Recognition of YjbR by a nanobody

The starting design is a nanobody that sets all three of its binding loops against a largely helical, acidic face of the YjbR protein from Actinomycetes, possibly one domain of it. Structures and outcomes are computed rather than measured, so every effect on binding is a prediction.

Target: MITADDVRRVAMALPRTEEKIVRDRVTFRVGRIVYIGISPDETSMGFAFPKEERPALIAAEPEKFHMPRPSDERYNWVRVWLGAIDETEMRELVEDAWRMVVPKRLHSLPGRHATP

Starting nanobody: QLQLVETGGGLVKPGGSLRLSCVVSGFNFKVLFLAWVRQAPGKELEWVSSISNWGGTAYYEDSVKGRFTISTDNAKNTLYLQMSSLKPEDTAVYYCARGPSRRYRDLSRFGHWGQGTQVTVSS

In silico complex, binder last:
Amino acid sequence: MITADDVRRVAMALPRTEEKIVRDRVTFRVGRIVYIGISPDETSMGFAFPKEERPALIAAEPEKFHMPRPSDERYNWVRVWLGAIDETEMRELVEDAWRMVVPKRLHSLPGRHATP
Amino acid sequence: QLQLVETGGGLVKPGGSLRLSCVVSGFNFKVLFLAWVRQAPGKELEWVSSISNWGGTAYYEDSVKGRFTISTDNAKNTLYLQMSSLKPEDTAVYYCARGPSRRYRDLSRFGHWGQGTQVTVSS
Repeated sequence: MITADDVRRVAMALPRTEEKIVRDRVTFRVGRIVYIGISPDETSMGFAFPKEERPALIAAEPEKFHMPRPSDERYNWVRVWLGAIDETEMRELVEDAWRMVVPKRLHSLPGRHATP
Repeated sequence: QLQLVETGGGLVKPGGSLRLSCVVSGFNFKVLFLAWVRQAPGKELEWVSSISNWGGTAYYEDSVKGRFTISTDNAKNTLYLQMSSLKPEDTAVYYCARGPSRRYRDLSRFGHWGQGTQVTVSS
């Protein structure tokens, strides 16, 4: 089961990522742009994702992905149940979200992935 | 109405190279999750490679890693598969597909498919 610590390990290996706690939510951001946010109960992870594709993603896997809060619907943002994904998928979601918020020239830099 | 059209297939000798193209129309190309899927004679569909076009992340089936490269050109609304070091077992019809699902191995979740292009690797 994916934990907040698993997400932190992957996010903090990405260039320019900072962790910040906002109203009991663990967030990861580049500058002022949050690209990962973990719910206070640590069951759900929000991530940057094109809002145009959000309905299709949720329709394809509704047991896994869900809408953000109504106040966040206008942003490029979607949520996933951490209990519904594994480390491979979590890493893919986190890295893609990070690529959405950094300059394209950084996309080819290797992450700092620990060998298990 | 999303349309995907593959081209670039053909006959090539073992060790050779080929580039497949998939022109996409009828949707915002930049936000698509796109895949190449192949079907060898008498076999089931096999996922080959995927790309999240918004993030640029590429994913590959183990047997093609290091030999195949997936890419996109947003100016041309085109998905590519550059294949090198081709082997007879790469012989298949290659399809491009749009998949909103991030589970690239679950082919049932891909909602739009091209017609396919034949790749034949033989002496």

Numbering is sequential along each chain, not by an antibody scheme. In CDR1, F27 and N28 meet target E52, and V31 rests on target P50. In CDR2, W54 covers a nonpolar patch of target F49, P50 and M100, while S52, T57 and Y59 hydrogen-bond to target D96 or R99. In CDR3, R98, R102 and R109 form salt bridges with target E53, D96 and E63, respectively. Each variant is made from, and compared with, the best design so far, called the baseline.

With A58T, S101Y and R103H introduced, predicted affinity rises. S101 hydrogen-bonds to target E61, whereas Y101 lies against target F49 and L93 and hydrogen-bonds to target D96, a setting that suits a ring with a polar tip. H103 rests on target E61, removing a likely repulsion between R103 and target K64. Position 58, previously without a steady contact, grazes target A114. The pose also shifts: the G55 backbone bonds to target R99, R102 now pairs with target E89 and E92, and R109 loses its salt bridge. No single mutation can take the credit, and all three enter the baseline.

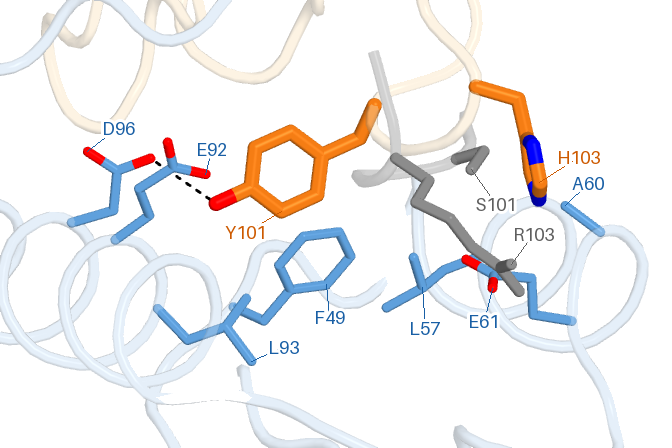
S101Y and R103H near target F49, E61, L93 and D96, with old side chains gray, new ones orange and target residues blue. Each close-up shows one of several predicted models, with close polar atoms joined by dashes; a bond that most other predictions lack is treated as absent in the text.

The N28Y, W54V variant is predicted to perform far worse than the baseline. N28 only brushes target E52, but W54 spans the nonpolar patch, which valine may be too small to cover. No reliable pose emerges to confirm this.

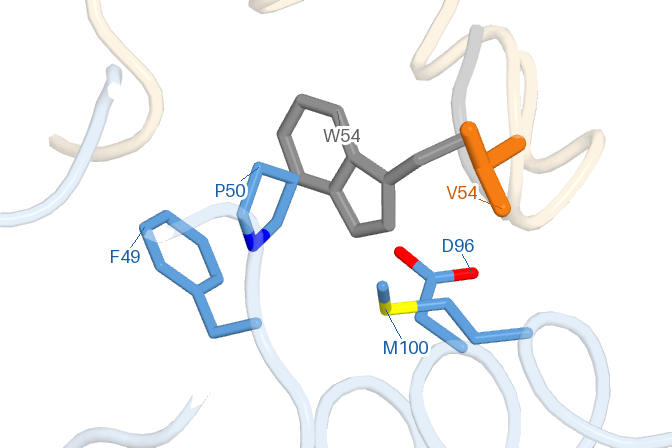
W54V, overlaid on the baseline pose, beside target F49, P50 and M100.

F27A with W54M counts as a heavy loss for predicted binding. The mutations remove the rings that lie on target E52 and on the nonpolar patch. Lost packing is a plausible cause, though the variant cannot be placed with confidence.

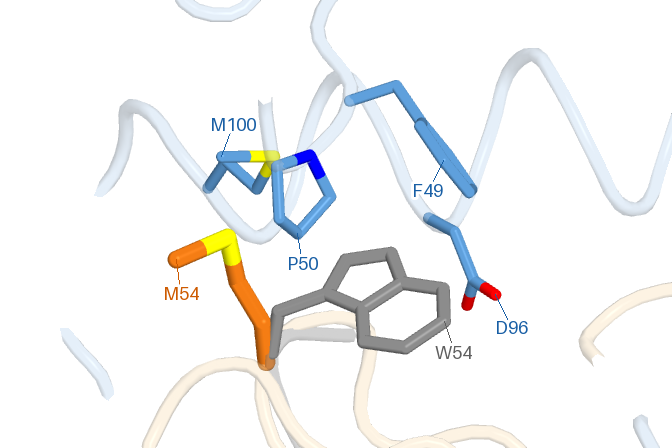
W54M, overlaid on the baseline pose, beside target F49, P50 and M100.

With T57L and R102K, computed affinity falls sharply. Leucine cannot reproduce the side-chain hydrogen bonding of T57, which engages target D96 and R99. R102 lies along target L57, E61 and F65 and bridges target E89 and E92; lysine keeps the charge but lacks the flat, forked tip. Either loss could matter, and the new pose is uncertain.

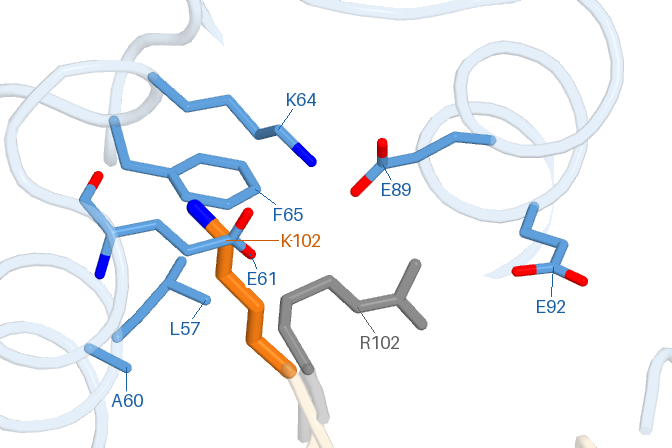
R102K, overlaid on the baseline pose, among target F65, E89 and E92.

The F27L, W54Y variant fares far worse than the baseline in the prediction and has no dependable pose. Both mutations look conservative, yet smaller side chains may fit less well against target E52 and the nonpolar patch.

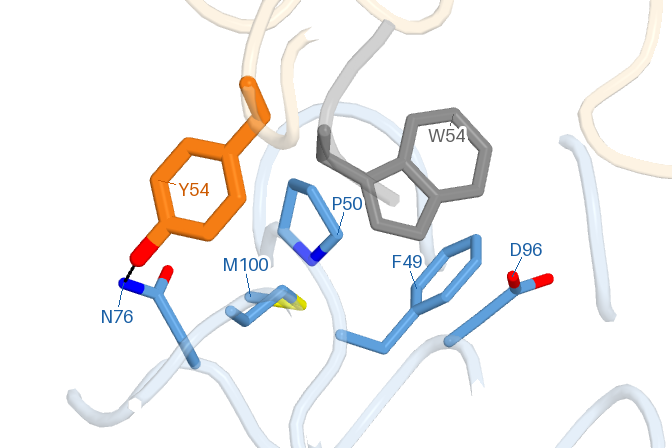
W54Y beside target F49, P50 and M100.

V31R with R102Y is a large predicted loss. A long, charged side chain replaces the valine on target P50 and E52, while position 102 gives up the charge that pairs with target E89 and E92. Where the new side chains settle is unresolved.

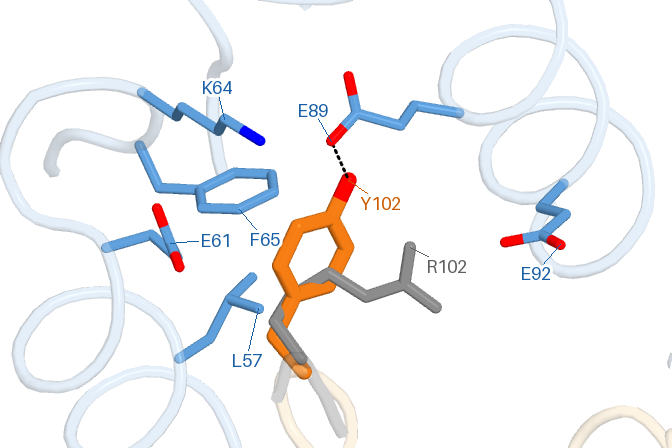
R102Y among target F65, E89 and E92.

With N28V and R102F, expected affinity drops steeply, and no trustworthy pose remains. N28 has little contact with target E52 to lose, so suspicion falls on phenylalanine, which could pack but cannot form the salt bridges of R102. The baseline is still the first variant.

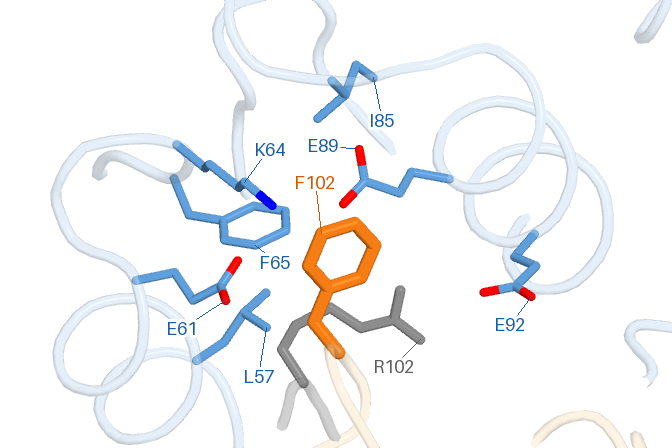
R102F among target L57, F65, E89 and E92.

The W54Y, Y101R, H103T variant is modelled as binding far less well than the baseline. It alters the residues on the nonpolar patch, on target L93 and D96, and on target E61 all at once. Without a clear pose, these effects cannot be separated.

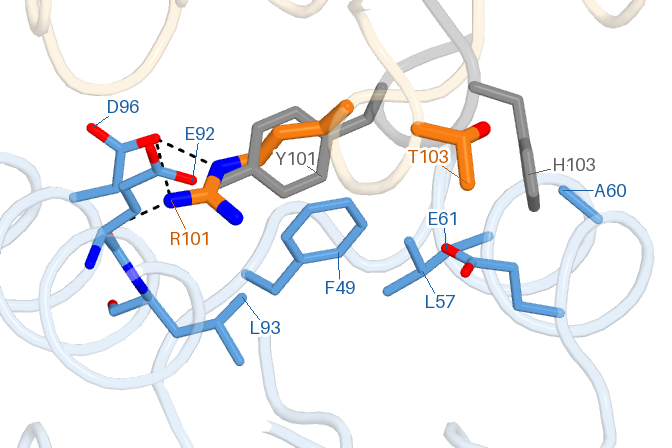
Y101R and H103T near target F49, E61, L93 and D96.

S52H with G55L is a predicted win for binding. G55 offers only a backbone hydrogen bond to target R99, whereas L55 lays a side chain against target D96 and M100. H52 gives up the serine's bond to target D96 and finds no lasting partner. Elsewhere, F33 settles on target F49 and E53 and N28 bonds to target E52, while T57 loses its hydrogen bonds and R102 leaves target L57. The added packing appears to outweigh these losses, and both mutations join the baseline.

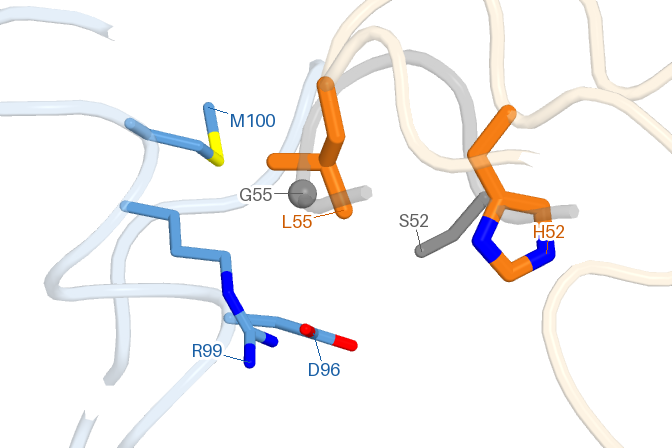
G55L and S52H beside target D96, R99 and M100.

With N28F, L32M and L55I, predicted affinity falls. F28 exchanges the hydrogen bond to target E52 for a glancing touch on target E53, M32 loses the leucine's faint contact with that same E53, and F27 comes off target E52. I55 lies against target D96, R99 and M100 and adds a backbone hydrogen bond to target H107, so the loosened CDR1 seems the likelier cause.

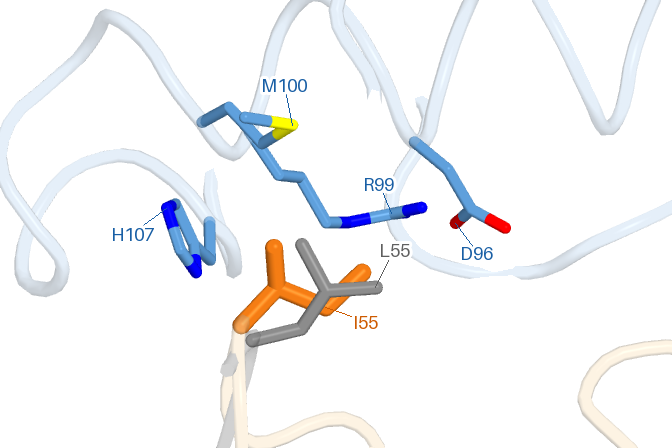
L55I beside target D96, R99, M100 and H107.

The N28T, W54Y variant is predicted to perform far worse than the baseline. T28 only skims target E52, where asparagine makes a hydrogen bond, and R102 leaves target F65. Y54 keeps the tryptophan's contacts with target P50 and M100, and the changes seen hardly explain so large a drop.

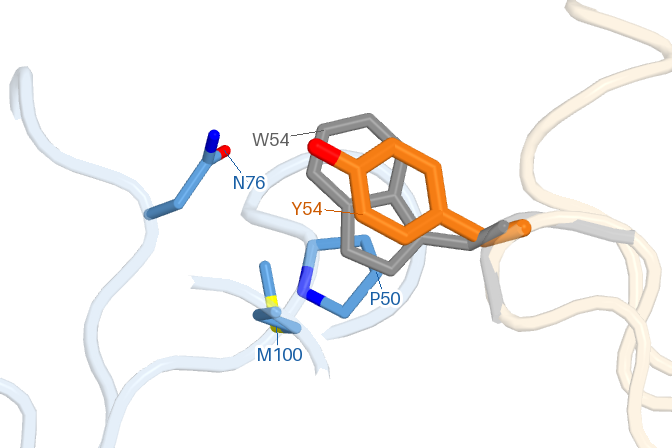
W54Y beside target P50, N76 and M100.

W54L with R109K comes out ahead in predicted binding. L54 holds target P50 but releases target M100, and K109 trades a hydrogen bond to the backbone of target A60 for light contact with target A60 and E61. Y101 gains target L57. R102 parts from target F65 and a salt bridge with target E61, but also escapes the like charge of target K64. These mixed changes do not clearly explain the gain, though L55, already covering target M100, may make a large ring at position 54 unnecessary. Both mutations pass into the baseline.

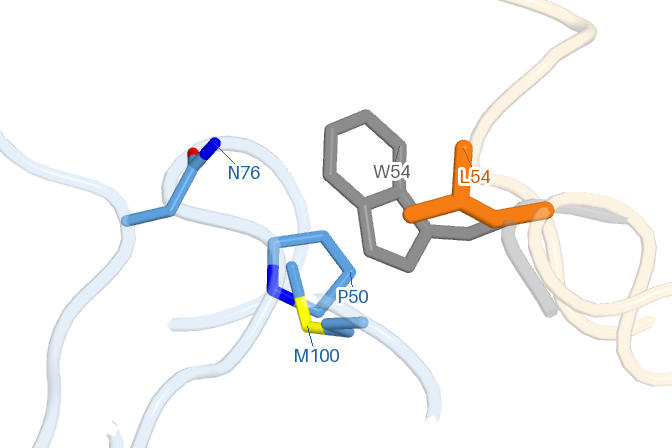
W54L beside target P50, N76 and M100.

With F33Y, R102G and H103S, computed affinity falls a long way, and the pose is undetermined. Glycine removes the salt bridges to target E89 and E92, serine shortens the side chain that bonds to target E61, and tyrosine adds a hydroxyl to the ring lying on target F49 and E53. Any of these could contribute.

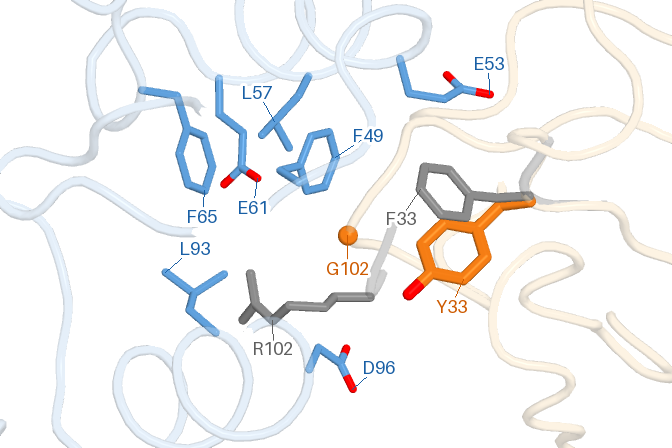
R102G and F33Y, overlaid on the baseline pose, near target F49, E53 and E61.

The L32Y, R105W variant is expected to bind far less well than the baseline. L32 and R105 only graze target E53 and P116, respectively, so lost contacts explain little. The bulky rings may disturb the loops, but there is no reliable pose to show it.

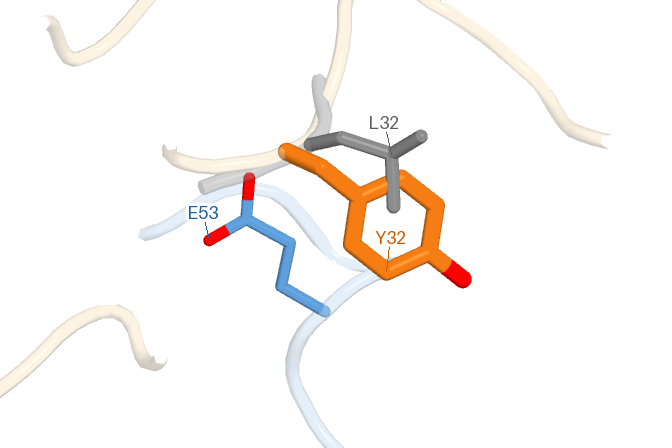
L32Y beside target E53.

V31K, F33K and L55D together are a severe predicted loss. Charges replace nonpolar side chains that rest on target P50, F49 and M100, respectively, and D55 would sit near the like charge of target D96. Burying these charges is probably costly, although the variant cannot be placed reliably.

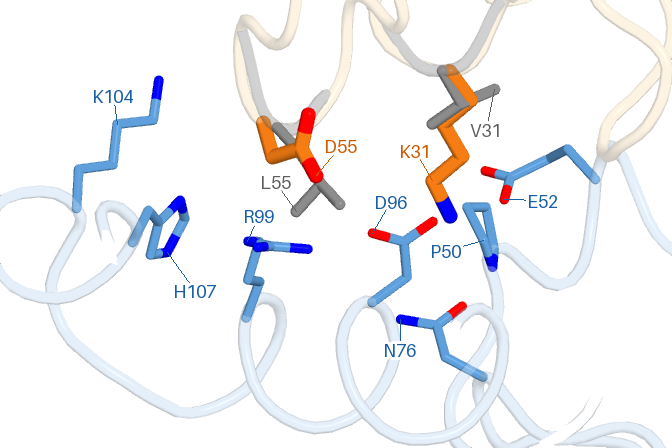
L55D and V31K, overlaid on the baseline pose, near target P50, E52, D96 and R99.

With V31Y, P100S and F110A, predicted affinity falls steeply, leaving no credible pose. Tyrosine may be too large for the valine's place on target P50 and E52. Binder P100 and F110 make no steady target contact, but they may help shape CDR3.

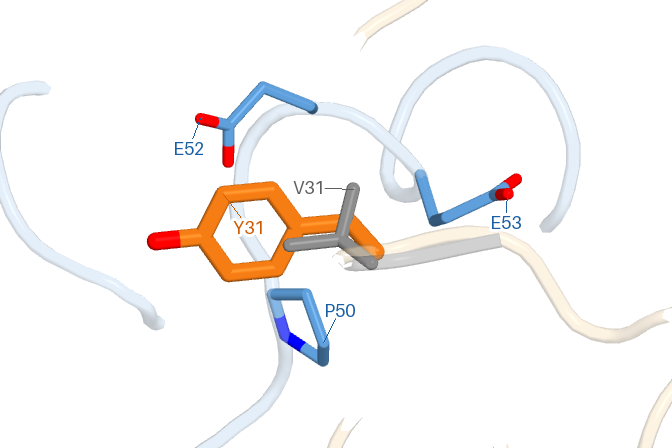
V31Y, overlaid on the baseline pose, beside target P50, E52 and E53.

The best design carries S52H, W54L, G55L, A58T, S101Y, R103H and R109K. It is predicted to bind far better than the start, with a confidently modelled interface.

Final nanobody: QLQLVETGGGLVKPGGSLRLSCVVSGFNFKVLFLAWVRQAPGKELEWVSSIHNLLGTTYYEDSVKGRFTISTDNAKNTLYLQMSSLKPEDTAVYYCARGPYRHYRDLSKFGHWGQGTQVTVSS

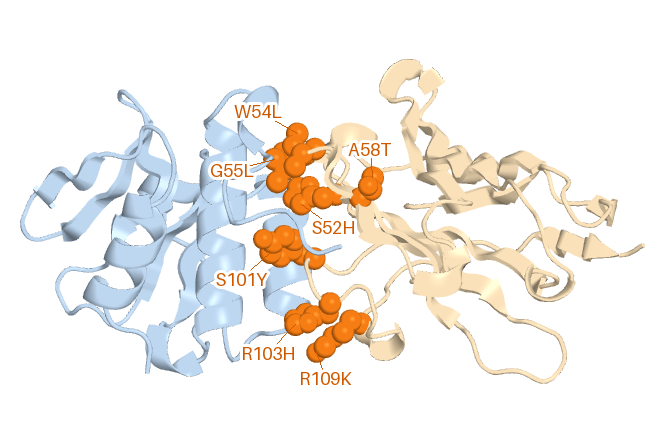
The final complex, with the target pale blue, the binder pale orange and side chains that differ from the start as orange spheres.

The predictions favor a binder that covers the target's nonpolar surface and meets the surrounding acids with polar partners. The cover comes from compact V31 and L54 on target P50, aromatic F33 on target F49, and L55 on target M100. Y101 serves both roles, lying against target F49, L57 and L93 while bonding to target D96. Around these, F27 rests on target E52 and E53, N28 and H103 hydrogen-bond to target E52 and E61, R98 pairs with target E53, and R102 pairs with target E89 and E92.

Because the mutations come in groups, the cautions are inferences. The predictions disfavor replacing R102, even with lysine, as well as giving up F27 or N28, placing tyrosine at binder position 54, or putting charge at binder positions 31, 33 and 55.